# Shaping an antibody Fv against a DUF3892 domain-containing protein

Target, a DUF3892 domain-containing protein from Rhodobacterales: MAAPAQVTWVKTDPSGAEILKLGGTRRSFFSKSSWELSAREAIALVEQDEWRFYVEVDEKKGWLEVLEQPDGTRKFSNQGPIQILT

Starting antibody Fv: VH: EVQLVESGGGLVQPGGSLRLSCAASGFTDDDDFTHWVRQAPGKGLEWVASIDLEDGETSYADSVKGRFTISADTSKNTAYLQMNSLRAEDTAVYYCARYIASVERDDDRATLKDEDYWGQGTLVTVSS VL: DIQMTQSPSSLSASVGDRVTITCRASQSDYGERAWYQQKPGKAPKLLIYSIFNFTSGVPSRFSGSRSGTDFTLTISSLQPEDFATYYCQQSDEESGTFGQGTKVEIK

Folding the sequences together gives this model.
């Protein structure tokens, strides 16, 4: 089961269309340490089923989605729950 | 260079009290958790108590609620475990522990990892 | 109120053996699971957090898996430095519960 990580900020390209970095706090019983990843690094973790990323809205998790582009590359969707940070 | 050092253990009679200390050094964040875990001689590990260094929120195992109090003095980078109404069953080595989440990068791959840091332990013996 | 039952409580094995240790939760849940190694006279050391998150320096011969309420630690080829006691742990937002431990001894 992939470990959940709360995203609390993103950095986009100038147009806001592409998420380039994300960061947040890994909340668990043990630790609240902050983290930062490039979008590429975070997508790799999602695709390996090691991590999954969410934003929290009204105490509910909104999961980030990875999209496959026509050229086979991956990016995070800039639509849905992540929009609270953009 | 990250280090935790417990102190304050010793021999005490049943019904007595002790205060343990956990001195931290080399940590860059002082707003995470500190945990106490104990191990009776020849037995397994038992979580005892935790404190959130950011807001002071505490949690306790059922076996110690009402008898033990965890606290912290962030200006001294030290956490404390006040143990009252001690029983023979409280005889154990007491460890403090902290955990740090980090990003480990290897080639083009990143991994979120947890690292644990423990002190050497301090022995508490509750005996007549 | 989750109980963690480890099995076996001890085992004897030779260098090179494949070793599997099982921890069973009394309830299926969504809590986080961990494995620790402890050598005599030393503090415990986290090996695996959740199923797939290893601490730094953990050899690739260690792996974790989950099937229902069972959580396993496997050592694919036991080495001399792996003779130790292993503990599972399950945590939620309010507590962390350890299993009773499994001692791995040299045969």
């Amino acid at each position: 089961m992939a470990a959940p990580a709360q995203v609390t900020w993103v950095k986009t390209d100038p147009s806001g269309a592409e998420i380039l970095k994300l960061g947040g706090t890994r909340r668990s019983f043990f630790s609240k340490s902050s983290w930062e990843l490039s979008a590429r690094e975070a997508i790799a973790l999602v695709e390996q089923d090691e991590w999954r990323f969410y934003v929290e809205v009204d105490e509910k998790k909104g999961w980030l989605e990875v999209l496959e582009q026509p050229d086979g590359t991956r990016k995070f969707s800039n639509q849905g729950p992540i929009q609270i940070l953009t | 260079e990250v280090q935790l050092v417990e102190s304050g253990g010793g021999l005490v009679q049943p019904g007595g009290s002790l205060r343990l200390s956990c001195a931290a050094s080399g940590f860059t964040d002082d707003d995470d958790f500190t945990h106490w875990v104990r191990q009776a001689p020849g037995k397994g590990l038992e979580w005892v108590a935790s404190i959130d260094l950011e807001d002071g929120e505490t949690s306790y195992a059922d076996s110690v609620k009402g008898r033990f109090t965890i606290s912290a003095d962030t200006s001294k980078n030290t956490a404390y475990l006040q143990m009252n109404s001690l029983r023979a069953e409280d005889t154990a080595v007491y460890y403090c522990a902290r955990y740090i989440a980090s990003v480990e990068r290897d080639d083009d791959r990143a991994t979120l990892k947890d690292e644990d840091y423990w002190g050497q332990g301090t022995l508490v013996t509750v005996s007549s | 109120d989750i109980q963690m039952t480890q099995s076996p409580s001890s085992l004897s094995a030779s260098v090179g053996d494949r070793v599997t240790i099982t921890c069973r939760a009394s309830q299926s849940d969504y809590g986080e699971r961990a494995w620790y190694q402890q050598k005599p006279g030393k503090a415990p050391k986290l090996l695996i957090y959740s199923i797939f998150n290893f601490t730094s320096g953990v050899p690739s011969r260690f792996s974790g898996s989950r099937s229902g309420t069972d959580f396993t630690l496997t050592i694919s080829s036991l080495q001399p430095e792996d003779f130790a006691t292993y503990y599972c742990q399950q945590s939620d937002e309010e507590s962390g519960t350890f299993g009773q431990g499994t001692k791995v001894e040299i045969k």

The target site includes strand residues R26 to S28, S31 to W35, L37 and W51, a loop bearing F29 and F30, and helical residues E41, A44, L45 and Q48. Binder residues are marked VH or VL and numbered sequentially along each chain; unmarked residues belong to the target.

All structures are computer models, and effects on binding are predicted from them rather than measured. Each round alters the baseline, the best design so far.

## Round 1

Problem: What follows from VH F33L/A101G/V103Y/R105Y, one change in CDR-H1 and three in CDR-H3?

Solution: The set is predicted to stabilize the complex and becomes the baseline. The starting design has no reliable placement, but now VH L33 rests against R27, F30 and S31, while VH G101 and VH Y103 form backbone-to-backbone hydrogen bonds with S34. VH Y103 also covers R26, S33, W35 and W51, and VH Y105 meets L37, E41 and L45. Strand pairing flanked by aromatic rings plausibly anchors CDR-H3, though no single change can be credited.

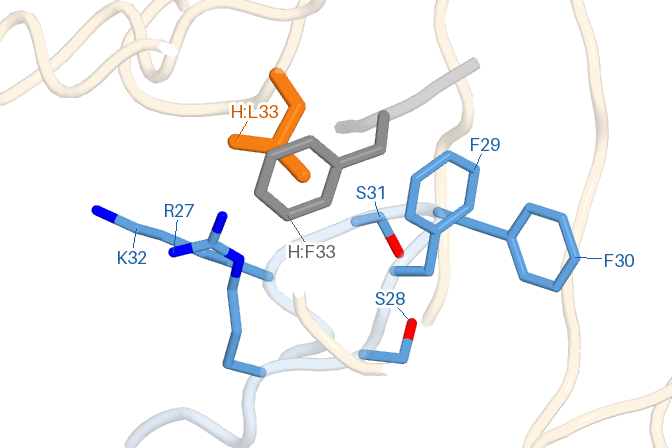
VH F33L near R27, F30 and S31, with the old side chain gray, the new one orange and target residues blue. Only one of the repeated predictions is pictured each time, with dashes for its possible hydrogen bonds; the discussion ignores those that don't recur across predictions.

## Round 2

Problem: How does VH S50D/Y105W fare alongside VL Y49K/S95L?

Solution: Predicted affinity is lower, and the binding geometry becomes uncertain. Tryptophan may fit poorly where VH Y105 lies against L37, E41 and L45. The other three positions only graze F29 or F30, but two acquire charges that may be unwelcome beside those rings.

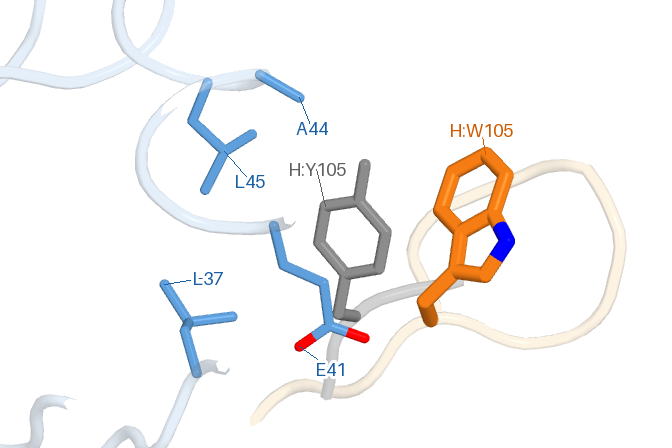
VH Y105W overlaid on the baseline pose, near L37, E41 and L45.

## Round 3

Problem: What happens with VH L33S/D52P/Y99K/D114F, spread over all three heavy-chain CDRs?

Solution: Predicted affinity falls steeply, and no dependable pose emerges. Proline cannot keep the salt bridges from VH D52 to R27 and K32, serine offers less nonpolar surface than VH L33, and lysine puts a charge where VH Y99 meets F30. Any of these could contribute.

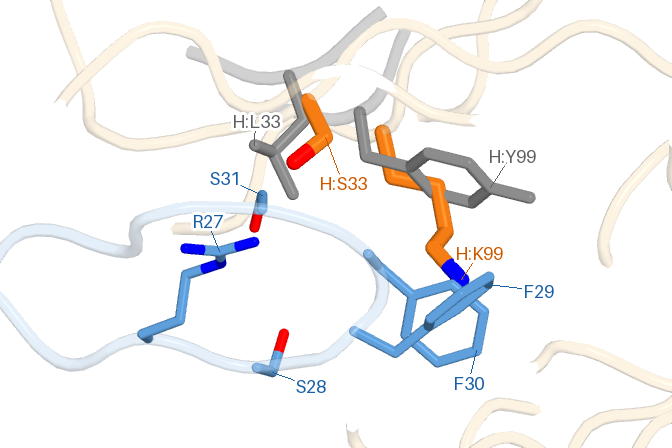
VH L33S/Y99K overlaid on the baseline pose, near R27, F30 and S31.

## Round 4

Problem: Does VH D52E/Y99E with VL S91T/E94Y help or hurt?

Solution: It is predicted to destabilize the complex greatly. The variant cannot be placed reliably, so the old contacts are the only guide. VH D52E keeps its charge but lengthens its reach toward R27 and K32, while VH Y99E trades an aromatic partner of F30 for a carboxylate, probably a poor match. Both VL changes border F29.

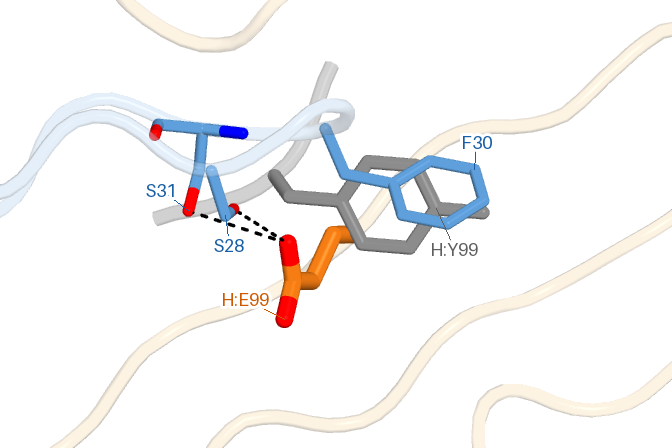
VH Y99E beside S28, F30 and S31.

## Round 5

Problem: What comes of VH D114L in CDR-H3 and VL D92N in CDR-L3?

Solution: Predicted affinity is much higher, and both changes enter the baseline. VH D114 only skims S31 and S33, whereas leucine settles against F30; VL residue 92 stays at the fringe of F29. Elsewhere, VH E57 gains a salt bridge to R27, VH D108 a backbone hydrogen bond to Q48, and VH A110 contact with L45. Nonpolar cover for F30 is a likely benefit, although the two changes are not separated.

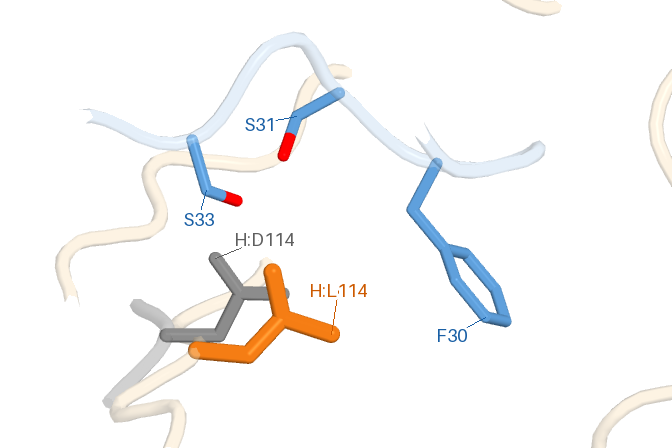
VH D114L beside F30, S31 and S33.

## Round 6

Problem: How does the complex respond to VH L33H with VL S91G?

Solution: The pair is predicted to destabilize it. Histidine hydrogen-bonds to the S28 backbone and contacts F30, S31 and K32, but gives up leucine's contact with R27. Glycine loses most of the contact VL S91 makes with F29. Salt bridges to R27 and K32 rearrange, and the new polar contacts apparently fail to repay the losses.

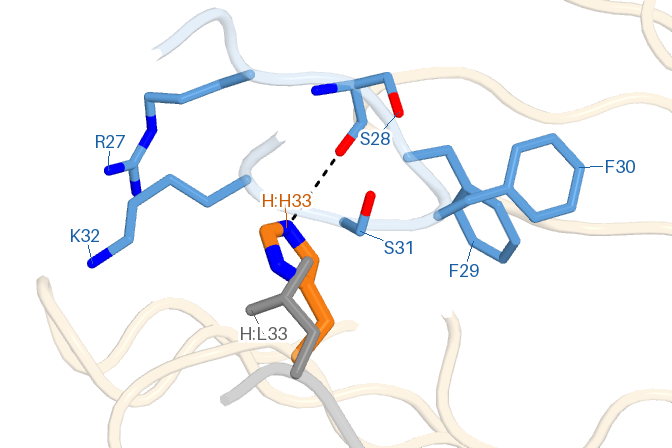
VH L33H among target residues R27 to K32.

## Round 7

Problem: What is the effect of VH L114A with VL S95R?

Solution: Predicted affinity is far lower. Alanine no longer reaches F30, and the arginine, like the serine before it, merely brushes F29. CDR-H3 also loses its backbone hydrogen bonds to S34 and Q48. VH L114 may help seat the whole loop, though the added charge could also matter.

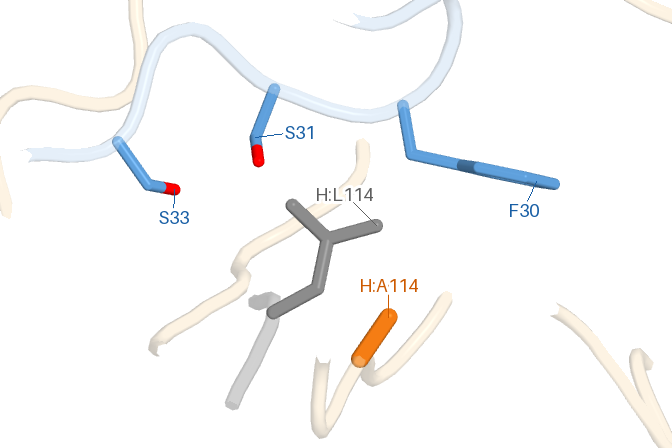
VH L114A beside F30, S31 and S33.

## Round 8

Problem: Within CDR-H3, what does VH G101L/Y105R do?

Solution: It is predicted to destabilize the complex strongly. Leucine touches S31 but lacks glycine's backbone bond to S34. Arginine gains a salt bridge to E41 and a hydrogen bond to the E36 backbone, yet abandons L37 and L45. The binder shifts, separating VH H35 from F30, so the new charge pair comes with losses across the site.

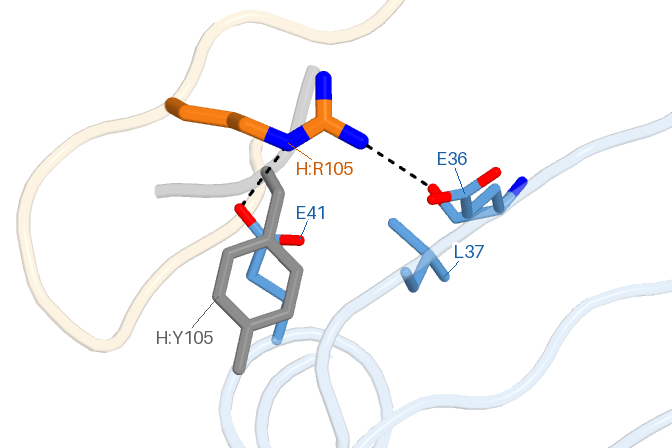
VH Y105R near E36, L37 and E41, with the baseline overlaid on the new pose.

## Round 9

Problem: Where does VH L33K/G101Q with VL S91M/S95L lead?

Solution: Predicted affinity drops sharply, with no trustworthy pose to inspect. Lysine at VH 33 would bring positive charge near R27, glutamine adds bulk where VH G101 pairs with S34, and the larger VL side chains might crowd F29.

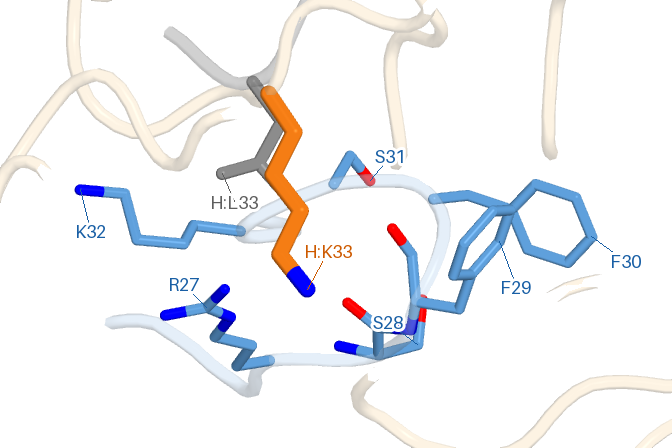
VH L33K overlaid on the baseline pose, near R27, F30 and K32.

## Round 10

Problem: How does VH G101L/Y103I/Y105K with VL G96S compare with the baseline?

Solution: Its predicted affinity is lower. Both backbone bonds to S34 disappear, and isoleucine keeps only W51 among the partners of VH Y103. Lysine pairs with E41 but leaves L37 and L45 as the binder moves. New contacts from VH L101 to R26 and S31, and from VL S96 to F29, seem insufficient compensation.

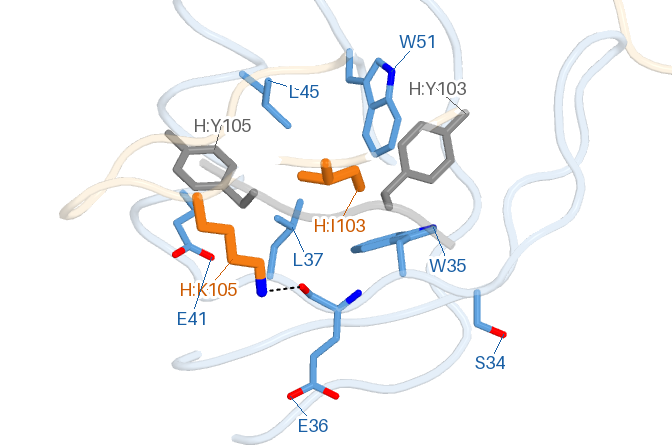
VH Y103I/Y105K near S34, W35, E41 and W51.

## Round 11

Problem: What if VH S50D/G101L alters CDR-H2 and CDR-H3 together?

Solution: A large destabilization is predicted. VH residue 50 remains marginal to F29, while leucine exchanges the S34 backbone bond for contact with R26 and S31. The binder again moves, and VH D52 loses its salt bridge to R27. A side chain at VH 101 may hinder the close approach that strand pairing requires.

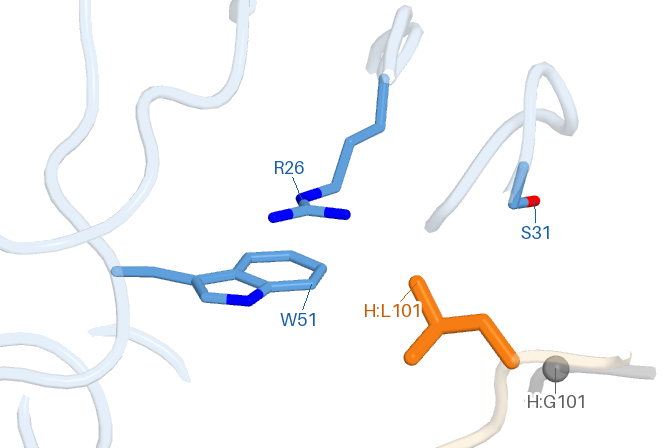
VH G101L near R26, S31 and W51, with the baseline overlaid on the new pose.

## Round 12

Problem: What results from VH L33I/E57D/G101E/Y103I?

Solution: Predicted affinity is much lower. VH D57 preserves the salt bridge to R27, and VH E101 gains one to R26 plus a hydrogen bond to S33. However, the S34 pairing is gone, VH I33 misses R27, and VH I103 retains only W35 and W51. Charge matching seems a poor substitute for the baseline's loop fit.

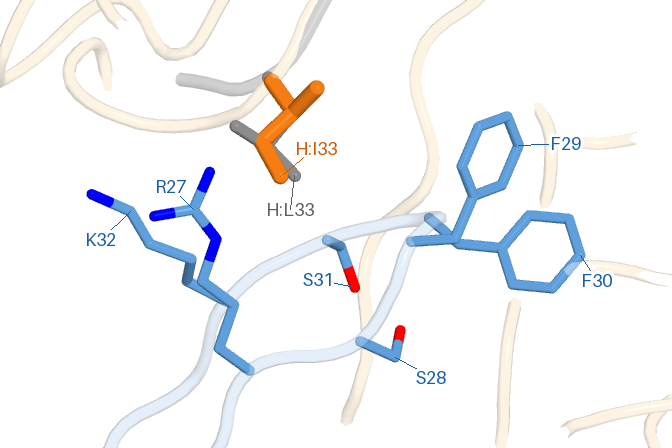
VH L33I near R27, F30 and S31, with the baseline overlaid on the new pose.

## Round 13

Problem: Which way does VH L33E/G101I move predicted affinity?

Solution: It falls a long way. Glutamate forms a salt bridge with R27 but sacrifices leucine's contacts with F30 and S31. Isoleucine lies against S31 and S33, and neither it nor VH Y103 bonds to the S34 backbone, again suggesting that bulk at VH 101 disturbs the pairing.

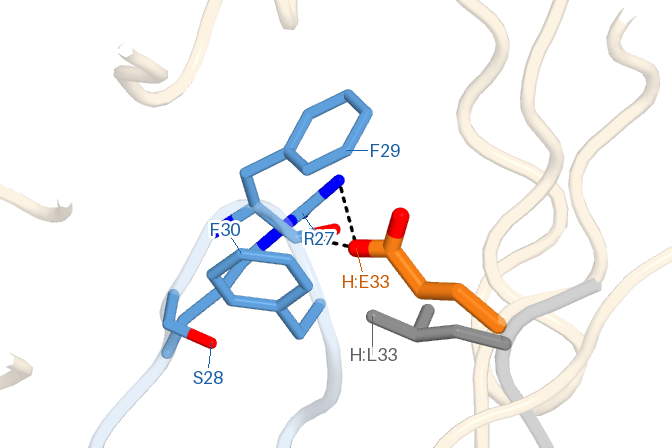
VH L33E near R27 to F30, with the baseline overlaid on the new pose.

## Round 14

Problem: What does VH D30S/G101L/Y103I with VL S91A bring?

Solution: The combination is predicted to destabilize the complex severely. VH residue 30 has no lasting contact either way, and VL A91 reaches F30 as well as F29. The likelier trouble is in CDR-H3, which loses the S34 pairing and tyrosine's contact with W35. The pose also changes, parting VH H35 from F30.

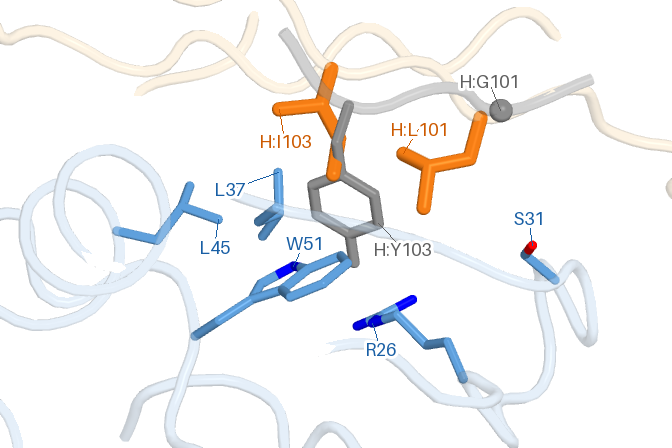
VH G101L/Y103I near R26, S31 and W51, with the baseline overlaid on the new pose.

## Round 15

Problem: How does VH L33E/Y99I/D108N/A110L perform?

Solution: Predicted affinity declines. VH I99 still meets F30, VH L110 adds L37 to alanine's contacts, and VH E33 pairs with R27. Against that, VH residues 33 and 114 leave F30, VH N108 lacks the backbone bond to Q48, and VH G101 loses its bond to S34. These losses appear to outweigh the gains.

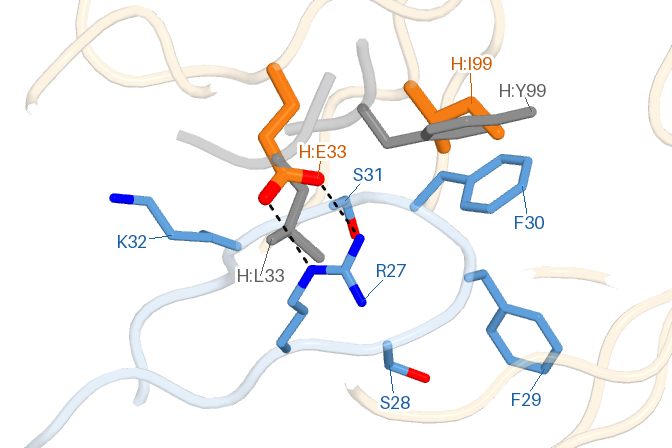
VH L33E/Y99I near R27, F30 and S31.

## Round 16

Problem: What should we expect from VH D30N/Y103I with VL N92Y/G96S?

Solution: Predicted affinity is far below the baseline's. VH residue 30 and VL residue 92 stay peripheral, and VL S96 gains contact with F29. VH I103 holds only W51, and both S34 backbone bonds vanish even with VH G101 present. Tyrosine's broad ring may support the pairing in a way that branched isoleucine cannot.

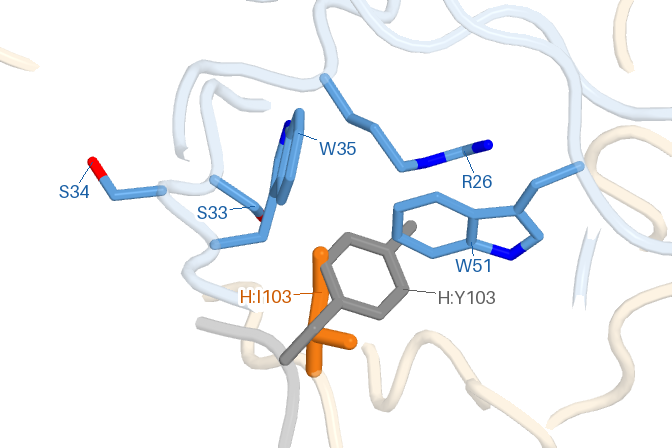
VH Y103I near R26, S34, W35 and W51.

## Round 17

Problem: What follows when VH L112N in CDR-H3 joins the framework change VL Y49F?

Solution: The pair is predicted to destabilize the complex greatly. VH residue 112 loses only a glancing contact with S33, and VL F49 still meets F30, so the direct contacts do not explain the size of the effect. The binder shifts, VH G101 loses its S34 bond, and VH Y103 leaves R26 and S33, perhaps through altered loop shape.

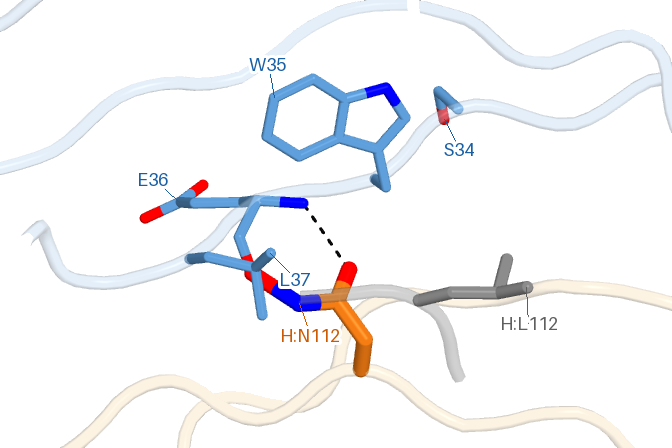
VH L112N with S34 to L37, the baseline overlaid on the new pose.

## Round 18

Problem: How does VH Y103L/R109Y/L112Y fare with VL S95F?

Solution: Predicted affinity is much lower. VH Y109 gains contact with Q48, and VH Y112 with R26, S31 and W51, while VL F95 stays marginal to F29. In the shifted pose, however, VH L103 rests only on L37, the S34 pairing is lost, and VH H35 leaves F30. Aromatic rings elsewhere apparently do not replace VH Y103.

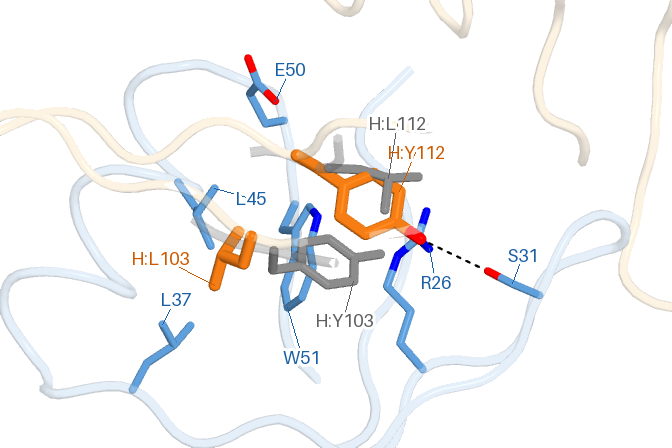
VH Y103L/L112Y near R26, L37 and W51, with the baseline overlaid on the new pose.

## The resulting design

The best design overall comes from round 5. It carries VH F33L/A101G/V103Y/R105Y/D114L and VL D92N, with a confidently modelled interface and much higher predicted affinity than the start.

Final sequence: VH: EVQLVESGGGLVQPGGSLRLSCAASGFTDDDDLTHWVRQAPGKGLEWVASIDLEDGETSYADSVKGRFTISADTSKNTAYLQMNSLRAEDTAVYYCARYIGSYEYDDDRATLKLEDYWGQGTLVTVSS VL: DIQMTQSPSSLSASVGDRVTITCRASQSDYGERAWYQQKPGKAPKLLIYSIFNFTSGVPSRFSGSRSGTDFTLTISSLQPEDFATYYCQQSNEESGTFGQGTKVEIK

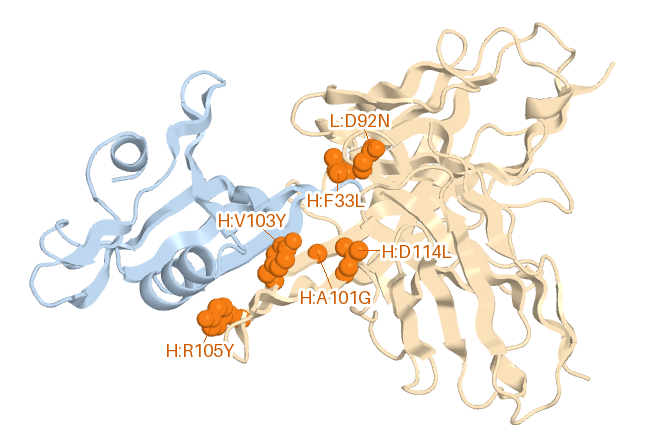
The final complex, with the target pale blue, the binder pale orange and side chains that differ from the start as orange spheres.

## What this target wants

Because changes always come in groups, preferences at single positions are inferences. The predictions favor a CDR-H3 that pairs with the S34 backbone, with glycine at VH 101 and tyrosine at VH 103 spreading over R26, W35 and W51. VH Y105 and VH A110 supply packing against the helix at L45, and VH D108 adds a backbone bond to Q48.

Around F29 and F30, they favor uncharged, largely nonpolar or aromatic partners. VH L33, VH Y99, VH L114, VL Y49 and VL Q89 surround F30, VH W47 and VL S91 meet F29, and VH H35 touches both. Acidic side chains suit CDR-H2, where VH D52, VH E54 and VH E57 engage the basic pair R27 and K32.

The predictions argue against bulk at VH 101, aliphatic replacements at VH 103, charges at VH 33, 99 or 105, and shortening VH L114. Above all, they disfavor gaining a salt bridge or extra contact at the expense of the strand pairing or the enclosure of F30.